# Residue replacements in a minibinder for 8-oxo-dGTP diphosphatase

The target was 8-oxo-dGTP diphosphatase from Mycobacteriaceae.

Target sequence: MTRNHGVCDRPHPGVGCFVVKDGRFLMGRRRGAHGAGTWSVPGGWIERGESPESAAIREVWEETGMRVTDPHTVGATTTVHPEGLCSLTVWVVSRWESGEPICMEPDKFIEQRWCAMEEGLPAPLFGVWADLLASPTYARLREVLVTHPHA

Starting binder sequence: DDDDDDKLVTEYYLEIENFKESWVENLIDFFEDILENSGDKDLKLEYEYKIDENGGATLKIKFVKR

Folding the sequences together gives this model.
């Protein structure tokens, strides 16, 4: 039992991207196999040859149709998912450049919202967020999101 | 010319916890590939790791630039 909680084996690298617009960032409610009904930011697996920043740009485009600029990695966390799958999530912050969010992948997402940490995040959060909220990365995210003042 | 301190900049810092020691080299390789593909020849990767009391690894990575 304790081994199932503990150590991440073979972490599969993925990205989560905070797209910042007017002091808010975009979140989506998940549909499908992993984390259905839970909220997270745009993201997905990092493909061969990609940096986390390029994967973040690609995933935001694929999922929302938005273009972003100035992506910066702010941290990483590991998560052991219920069936033993292990992921490394690299967290990226980027600035909205253009486009209105459209649910481009309706088989994967059912709704999207612009959120602010000061107003409370939608619940429930996708499982990787438990590790994020408990990590030093979360403190860095708050610093970056507060010091990224685009009206 | 007193701005030399400003040229020793950590571009970013990652702390990755709670994964098996057998994956330390794979994670280092992953971040080295990112560095190599960046094309920034002044950027360097520094790292250290340790094994936690629970048998999990903690890997600290810095990308630094002069």
């Amino acid at each position: 039992m304790t081994r199932n909680h503990g150590v991440c084996d073979r972490p599969h690298p993925g990205v989560g991207c905070f797209v910042v617009k007017d002091g808010r960032f975009l979140m989506g409610r998940r549909r499908g196999a992993h984390g259905a009904g839970t909220w997270s930011v745009p993201g997905g697996w990092i493909e061969r040859g990609e940096s986390p920043e390029s994967a973040a740009i690609r995933e935001v485009w694929e999922e929302t149709g938005m273009r972003v600029t100035d992506p910066h990695t702010v941290g990483a966390t590991t998560t052991v998912h219920p069936e033993g799958l292990c992921s490394l999530t690299v967290w990226v912050v980027s600035r909205w450049e253009s486009g209105e969010p459209i649910c481009m992948e309706p088989d994967k997402f059912i709704e999207q919202r612009w959120c602010a940490m000061e107003e409370g995040l939608p619940a429930p959060l996708f499982g990787v967020w438990a590790d994020l909220l408990a990590s030093p990365t979360y403190a860095r995210l708050r610093e970056v999101l507060v010091t990224h003042p685009h009206a | 010319d007193d701005d030399d301190d400003d040229k020793l900049v950590t571009e970013y810092y990652l702390e990755i916890e709670n994964f098996k020691e057998s994956w330390v080299e794979n994670l280092i390789d992953f971040f080295e590939d990112i560095l190599e593909n960046s094309g920034d020849k002044d950027l360097k990767l520094e790292y250290e790791y340790k094994i936690d009391e629970n048998g999990g690894a903690t890997l600290k990575i810095k990308f630094v630039k002069r």

Every structure and outcome described here was computed by a predictive model, and no binding was measured.

## 1. W23Q/G55Y

Trp23, in the binder's helix, lay against target Arg10 and Pro11, while Gly55, in its third strand, grazed target Val7. With W23Q/G55Y, predicted affinity decreased relative to the parent sequence, here the starting design.

The variant could not be placed reliably on the target and was dropped. Glutamine lacks the broad ring that suits packing against proline, although the bulk added at position 55 may also have mattered.

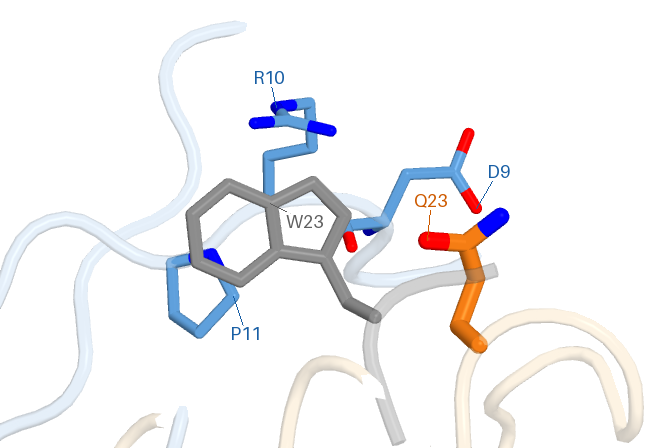
W23Q near target Asp9, Arg10 and Pro11, with the old side chain gray, the new one orange and target residues blue. Throughout, dashed lines are the polar contacts of just the one model drawn; the discussion ignores those that don't recur across predictions.

## 2. I16V/E25D/F30I

Ile16, in the binder's first strand, touched target Leu88. In the binder's helix, Glu25 had no regular partner and Phe30 met target Pro13. Built from the parent sequence, I16V/E25D/F30I was predicted to be the weaker binder.

Its position on the target was uncertain. Shrinking two hydrophobic side chains together may have loosened the packing, but no single replacement could be blamed.

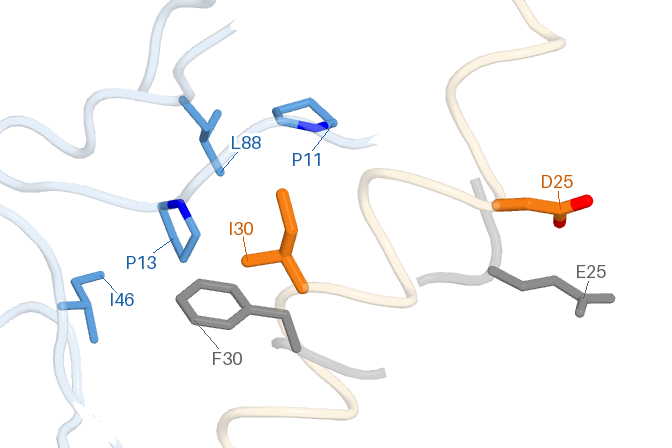
F30I and E25D with target Pro11, Pro13, Ile46 and Leu88.

## 3. Y13W/I34K

Binder Tyr13, in the first strand, brushed target Val74 and Arg140, and helical Ile34 rested on target Ser51 and Pro52. Between Y13W/I34K and the parent sequence, the predicted binding advantage went to the parent.

No dependable complex emerged. A charged lysine was plausibly a poor partner for the proline ring, though the larger Trp13 could have contributed.

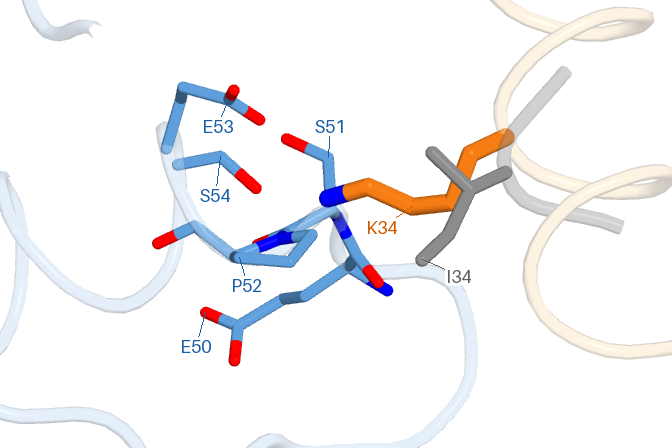
I34K overlaid on the parent's pose, with target Glu50, Ser51, Pro52, Glu53 and Ser54.

## 4. L14D/K20H

Binder Leu14, in the first strand, covered target Thr73 and Gly75. Lys20, in a binder loop, touched target Val7, formed a salt bridge with Asp9 and shared a backbone hydrogen bond with Cys8. By prediction, L14D/K20H probably bound less strongly.

Its contacts were unresolved, and the starting design remained the parent sequence. Aspartate put charge where a nonpolar side chain had packed, and mostly neutral histidine was unlikely to preserve the salt bridge.

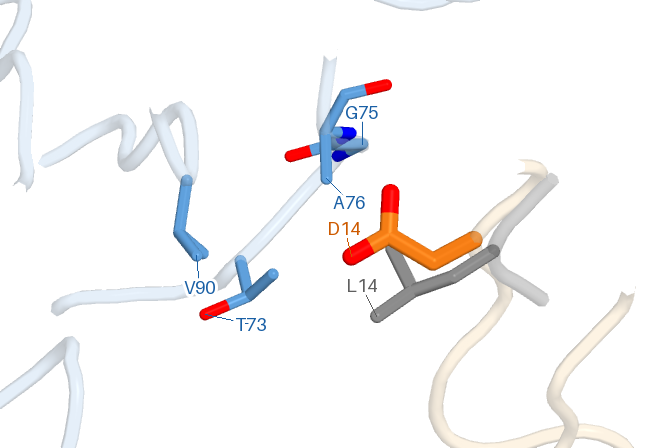
L14D overlaid on the parent's pose, with target Thr73, Gly75, Ala76 and Val90.

## 5. N26S/L27I/I34F

Along the binder's helix, Asn26 had no lasting contact, Leu27 touched target Pro11, and Ile34 met target Ser51 and Pro52. N26S/L27I/I34F behaved as an improved binder in the prediction and became the parent sequence.

Ser26 now reached target Arg10, while Ile27 and Phe34 kept their predecessors' partners. Binder Trp23 gained target Thr78 and Cys86, and binder Phe30 gained target Ile46. Meanwhile, binder Ile16 left target Leu88, and binder Glu17 and Asn18 lost hydrogen bonds to target Thr78 and Gly6, respectively. Better helix packing apparently outweighed these strand losses, with credit belonging to the replacements as a group.

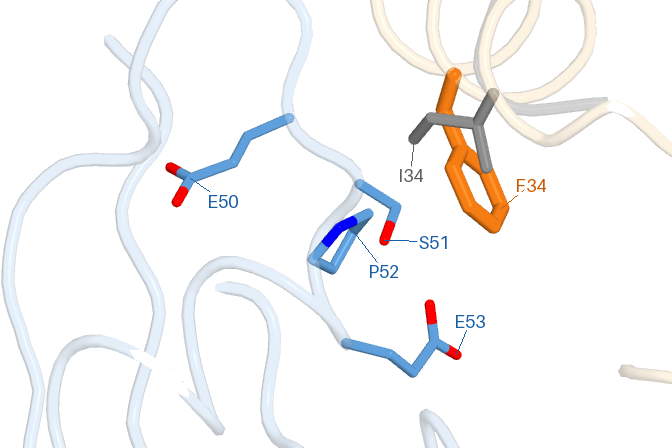
I34F with target Glu50, Ser51, Pro52 and Glu53.

## 6. E17Y/F31I

Binder Glu17, in the first strand, leaned on target Pro136, and helical Phe31 on target Leu88. With E17Y/F31I, computed affinity fell sharply relative to the new parent sequence.

The variant had no trustworthy placement. Isoleucine may have been too short to reach the target's leucine, or tyrosine too bulky at position 17.

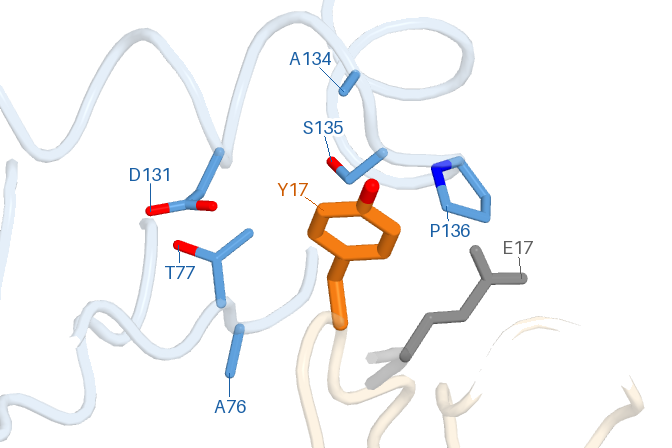
E17Y with target Ala76, Thr77, Asp131, Ala134, Ser135 and Pro136.

## 7. W23M/F31L

In the binder's helix, Trp23 spanned target Pro11, Thr78, Val80 and Cys86, and Phe31 touched target Leu88. Made from the parent sequence, W23M/F31L was modelled as much the weaker binder.

No clear binding arrangement was found. Both replacements stayed hydrophobic, which suggested that the size or flat shape of at least one aromatic ring mattered.

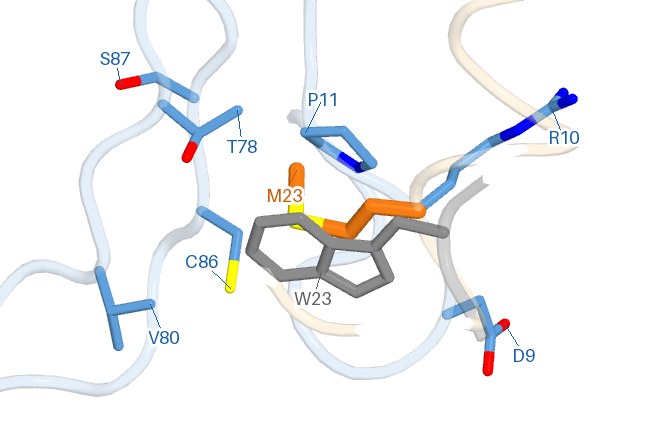
W23M overlaid on the parent's pose, with target Asp9, Arg10, Pro11, Thr78, Val80, Cys86 and Ser87.

## 8. F31L/F34E

Binder Phe31 contacted target Leu88, and Phe34, a helical turn away, contacted target Ser51 and Pro52. Against F31L/F34E, the parent sequence held a large advantage in predicted binding.

The complex was too uncertain to read. Burying glutamate beside proline would be costly, but F31L, shared with the previous variant, was also a suspect.

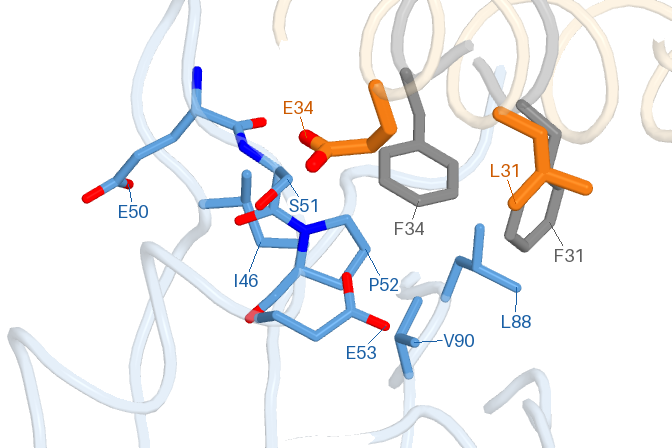
F34E and F31L overlaid on the parent's pose, with target Ile46, Glu50, Ser51, Pro52, Glu53, Leu88 and Val90.

## 9. F30I/L45M

Phe30, in the binder's helix, sat among target Pro13, Ile46, Pro52 and Leu88. Leu45, in its second strand, made no consistent target contact. According to the prediction, F30I/L45M probably bound far more strongly, and it became the parent sequence.

Ile30 touched target Arg10, Pro13 and Leu88, while Met45 still lacked a partner. Binder Phe34 exchanged target Ser51 for Pro13 and Ile46, and binder Trp23 gained target Cys8. The smaller Ile30 may have made room for Phe34 on this hydrophobic patch. That would fit variant 2, where F30I had different companions and no ring at position 34, although an effect of Met45 on the binder's fold could not be excluded.

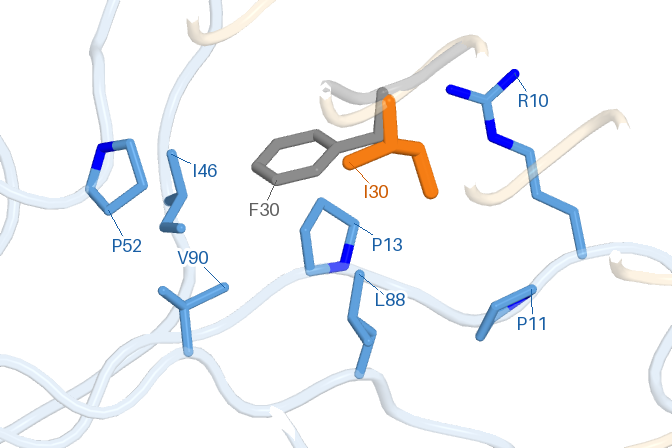
F30I with target Arg10, Pro11, Pro13, Ile46, Pro52, Leu88 and Val90.

## 10. E17D/F34N/N37R

Binder Glu17 touched target Pro136, and binder Phe34 nestled among target Pro13, Ile46, Pro52 and Val90. Farther along the helix, Asn37 lay against target Gly49 and Glu50, hydrogen bonding to the latter's backbone. E17D/F34N/N37R behaved as a severely compromised binder when modelled.

No reliable contacts could be assigned. A polar residue at position 34 probably sacrificed hydrophobic packing, and arginine may have been too long to reproduce the hydrogen bond.

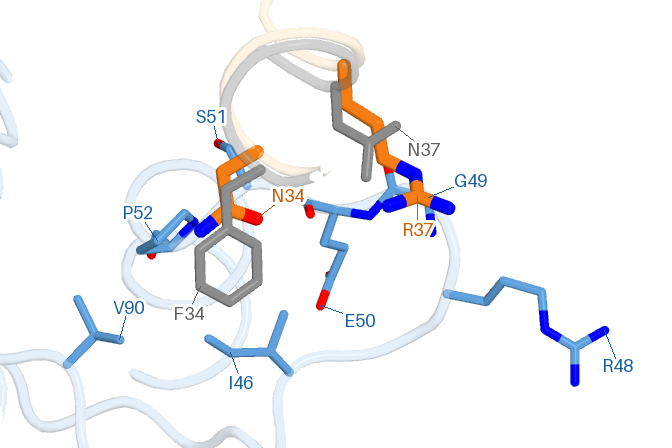
F34N and N37R overlaid on the parent's pose, with target Ile46, Arg48, Gly49, Glu50, Ser51, Pro52 and Val90.

## 11. K7A/S26D

Lys7, in a binder loop, had no persistent partner, and helical Ser26 touched target Arg10. With K7A/S26D, predicted affinity roughly matched that of the parent sequence, which was retained.

Ala7 remained uninvolved, and Asp26 still lay against target Arg10. Opposite charges might seem an easy gain, but no salt bridge appeared, perhaps because water competed for both groups.

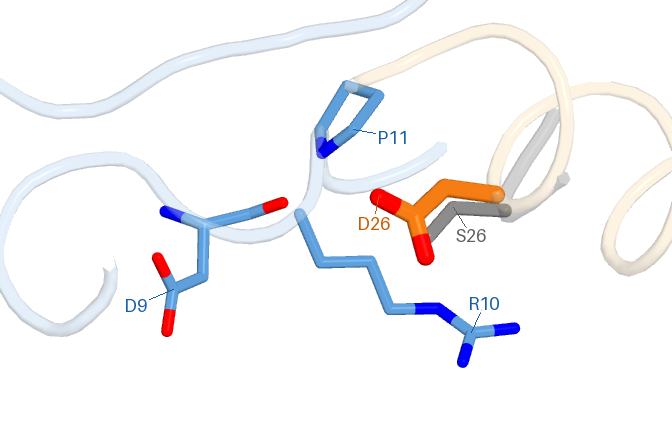
S26D with target Asp9, Arg10 and Pro11.

## 12. E17K/I30S/F31Y

On the binder, Glu17 met target Pro136, Ile30 met target Arg10, Pro13 and Leu88, and Phe31 shared that leucine. Derived from the parent sequence, E17K/I30S/F31Y was predicted to be by far the weaker binder.

Its orientation was unresolved. Serine and the tyrosine hydroxyl likely made the helix face too polar, while the charge reversal at position 17 had an unknown share in the result.

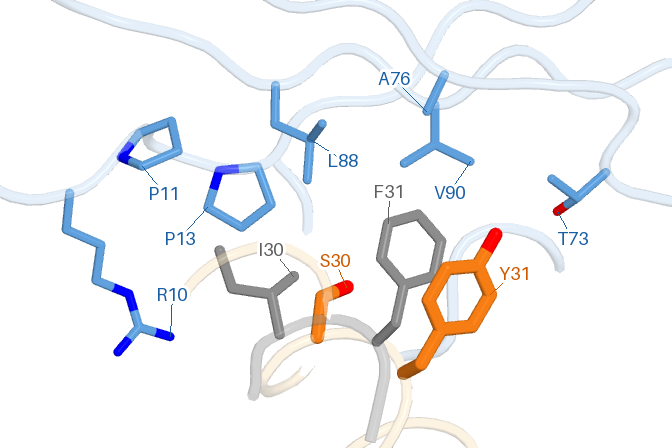
I30S and F31Y overlaid on the parent's pose, with target Arg10, Pro11, Pro13, Thr73, Ala76, Leu88 and Val90.

## 13. F19V/F34D

Binder Phe19, in the first strand, rested on target Thr78, and helical Phe34 on target Pro13, Ile46, Pro52 and Val90. In computed binding, F19V/F34D versus the parent sequence went heavily to the parent.

The variant found no convincing position. Small, charged aspartate seemed ill suited to the nonpolar patch, although the loss of the Phe19 ring confounded that reading.

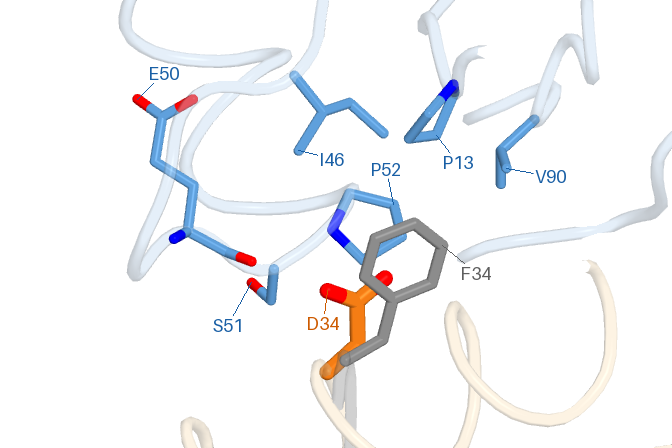
F34D overlaid on the parent's pose, with target Pro13, Ile46, Glu50, Ser51, Pro52 and Val90.

## 14. I27A/F34Y

In the binder's helix, Ile27 touched target Pro11, and Phe34 occupied the patch around target Ile46 and Pro52. As modelled, I27A/F34Y probably bound far less strongly.

The binder shifted: Ala27 lost regular contact, and Tyr34 lay on target Ser51 instead of the patch. Binder Asn37 lost target Gly49 and its hydrogen bond to Glu50. Binder Leu14 traded target Thr73 for Ala76, binder Tyr12 settled on that threonine, and binder Asp29 formed a salt bridge with target Arg10. These gains evidently did not compensate. Either alanine's short reach or the cost of burying a hydroxyl could have displaced the helix.

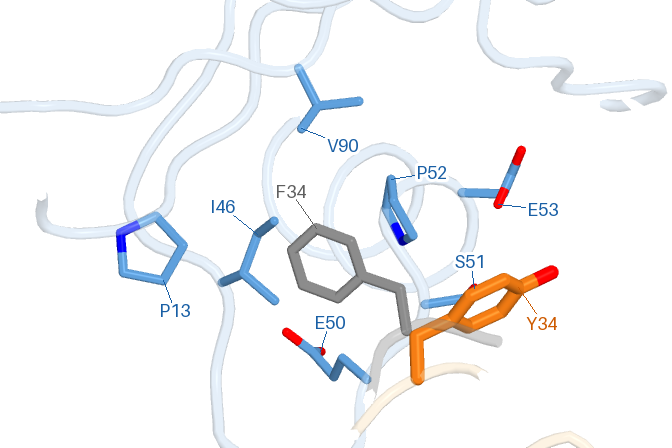
F34Y with target Pro13, Ile46, Glu50, Ser51, Pro52, Glu53 and Val90.

## 15. I16V/F19I/N37H

Binder strand residues Ile16 and Phe19 touched target Ala76 and Thr78, respectively, while helical Asn37 engaged target Gly49 and Glu50. In the prediction, I16V/F19I/N37H behaved as a compromised binder.

Val16 and Ile19 kept those partners, but His37 retained only target Gly49, and binder Glu15 lost target Pro136. The missing hydrogen bond to target Glu50 was a plausible cause, alongside the smaller strand side chains.

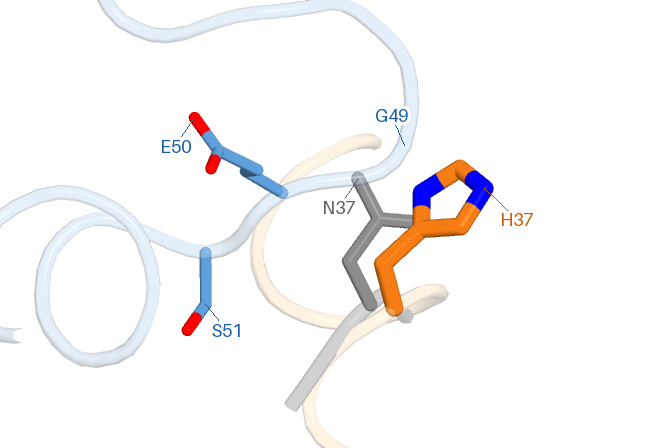
N37H with target Gly49, Glu50 and Ser51.

## 16. F19N/S26Y/I30Y

On the binder, Phe19 contacted target Thr78, Ser26 contacted target Arg10, and Ile30 lay among target Arg10, Pro13 and Leu88. With F19N/S26Y/I30Y, expected affinity dropped far below that of the parent sequence.

The interface could not be defined. The tyrosines may have crowded the helix face, while asparagine removed nonpolar surface from the strand.

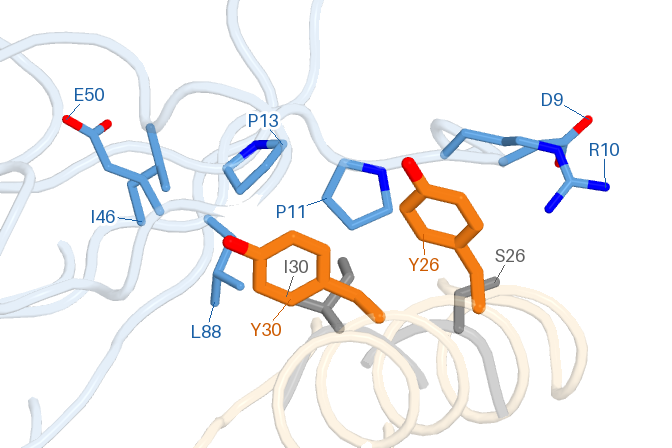
I30Y and S26Y with target Asp9, Arg10, Pro11, Pro13, Ile46, Glu50 and Leu88.

## 17. Y12I/E15Q/N37E

In the binder's first strand, Tyr12 skimmed target Thr73 and Glu15 touched target Pro136. Helical Asn37 met target Gly49 and bonded to the Glu50 backbone. Built from the parent sequence, Y12I/E15Q/N37E was computed to be a much weaker binder.

Its placement was doubtful. Glutamate's side chain cannot normally donate a hydrogen bond and may have repelled target Glu50, though the strand replacements were not tested separately.

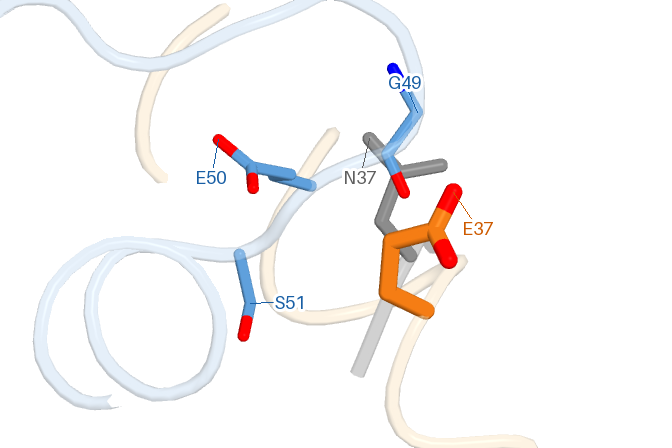
N37E overlaid on the parent's pose, with target Gly49, Glu50 and Ser51.

## 18. W23A/I30Y/N37T

Binder Trp23 hydrogen bonded to the target's Cys8 backbone and touched its Cys8, Pro11, Thr78, Val80 and Cys86. On the same helix, Ile30 met target Arg10, Pro13 and Leu88, and Asn37 met target Gly49 and Glu50. Compared with W23A/I30Y/N37T, the parent sequence had a wide advantage in predicted binding.

No credible complex resulted. Removing the tryptophan ring probably left a large gap, possibly compounded by crowding at position 30 and shorter reach at position 37.

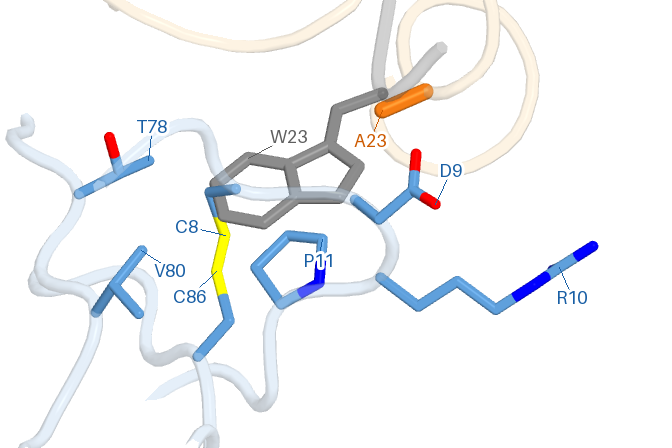
W23A with target Cys8, Asp9, Arg10, Pro11, Thr78, Val80 and Cys86.

## The final design and the target's preferences

The best design was variant 9, which carried N26S/L27I/F30I/I34F/L45M relative to the start. It was predicted to bind far better than the starting design, with a confidently modelled interface.

Final binder sequence: DDDDDDKLVTEYYLEIENFKESWVESIIDIFEDFLENSGDKDLKMEYEYKIDENGGATLKIKFVKR

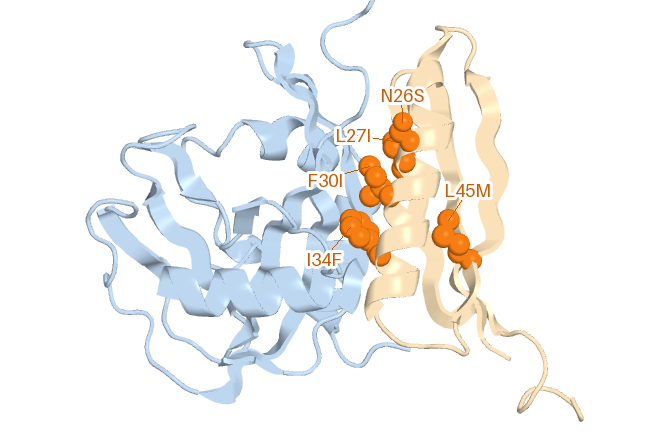
The final complex, with the target pale blue, the binder pale orange and side chains that differ from the start as orange spheres.

The predictions favored a largely hydrophobic helix face with well-matched side-chain sizes. On the binder, this meant a broad Trp23 between target Cys8, Pro11 and Cys86, Ile27 against target Pro11, and Phe31 against target Leu88. It also meant a compact Ile30 beside Phe34, whose ring covered target Pro13, Ile46, Pro52 and Val90. Binder Asn37 supplied a neutral amide for the target's Glu50 backbone, while position 26 accepted serine or aspartate. Alongside the helix, binder Leu14, Ile16 and Phe19 gave nonpolar cover to the target strand from Thr73 to Thr78, and binder Glu15 and Glu17 met target Pro136.

The predictions disfavored variants with charged or polar groups at binder position 34, serine or tyrosine at 30, lost rings at 19, 23 or 31, or a replaced Asn37. Because every variant combined replacements, these preferences were inferred from recurring patterns, and F30I showed that the same replacement could appear in both a loss and a large gain.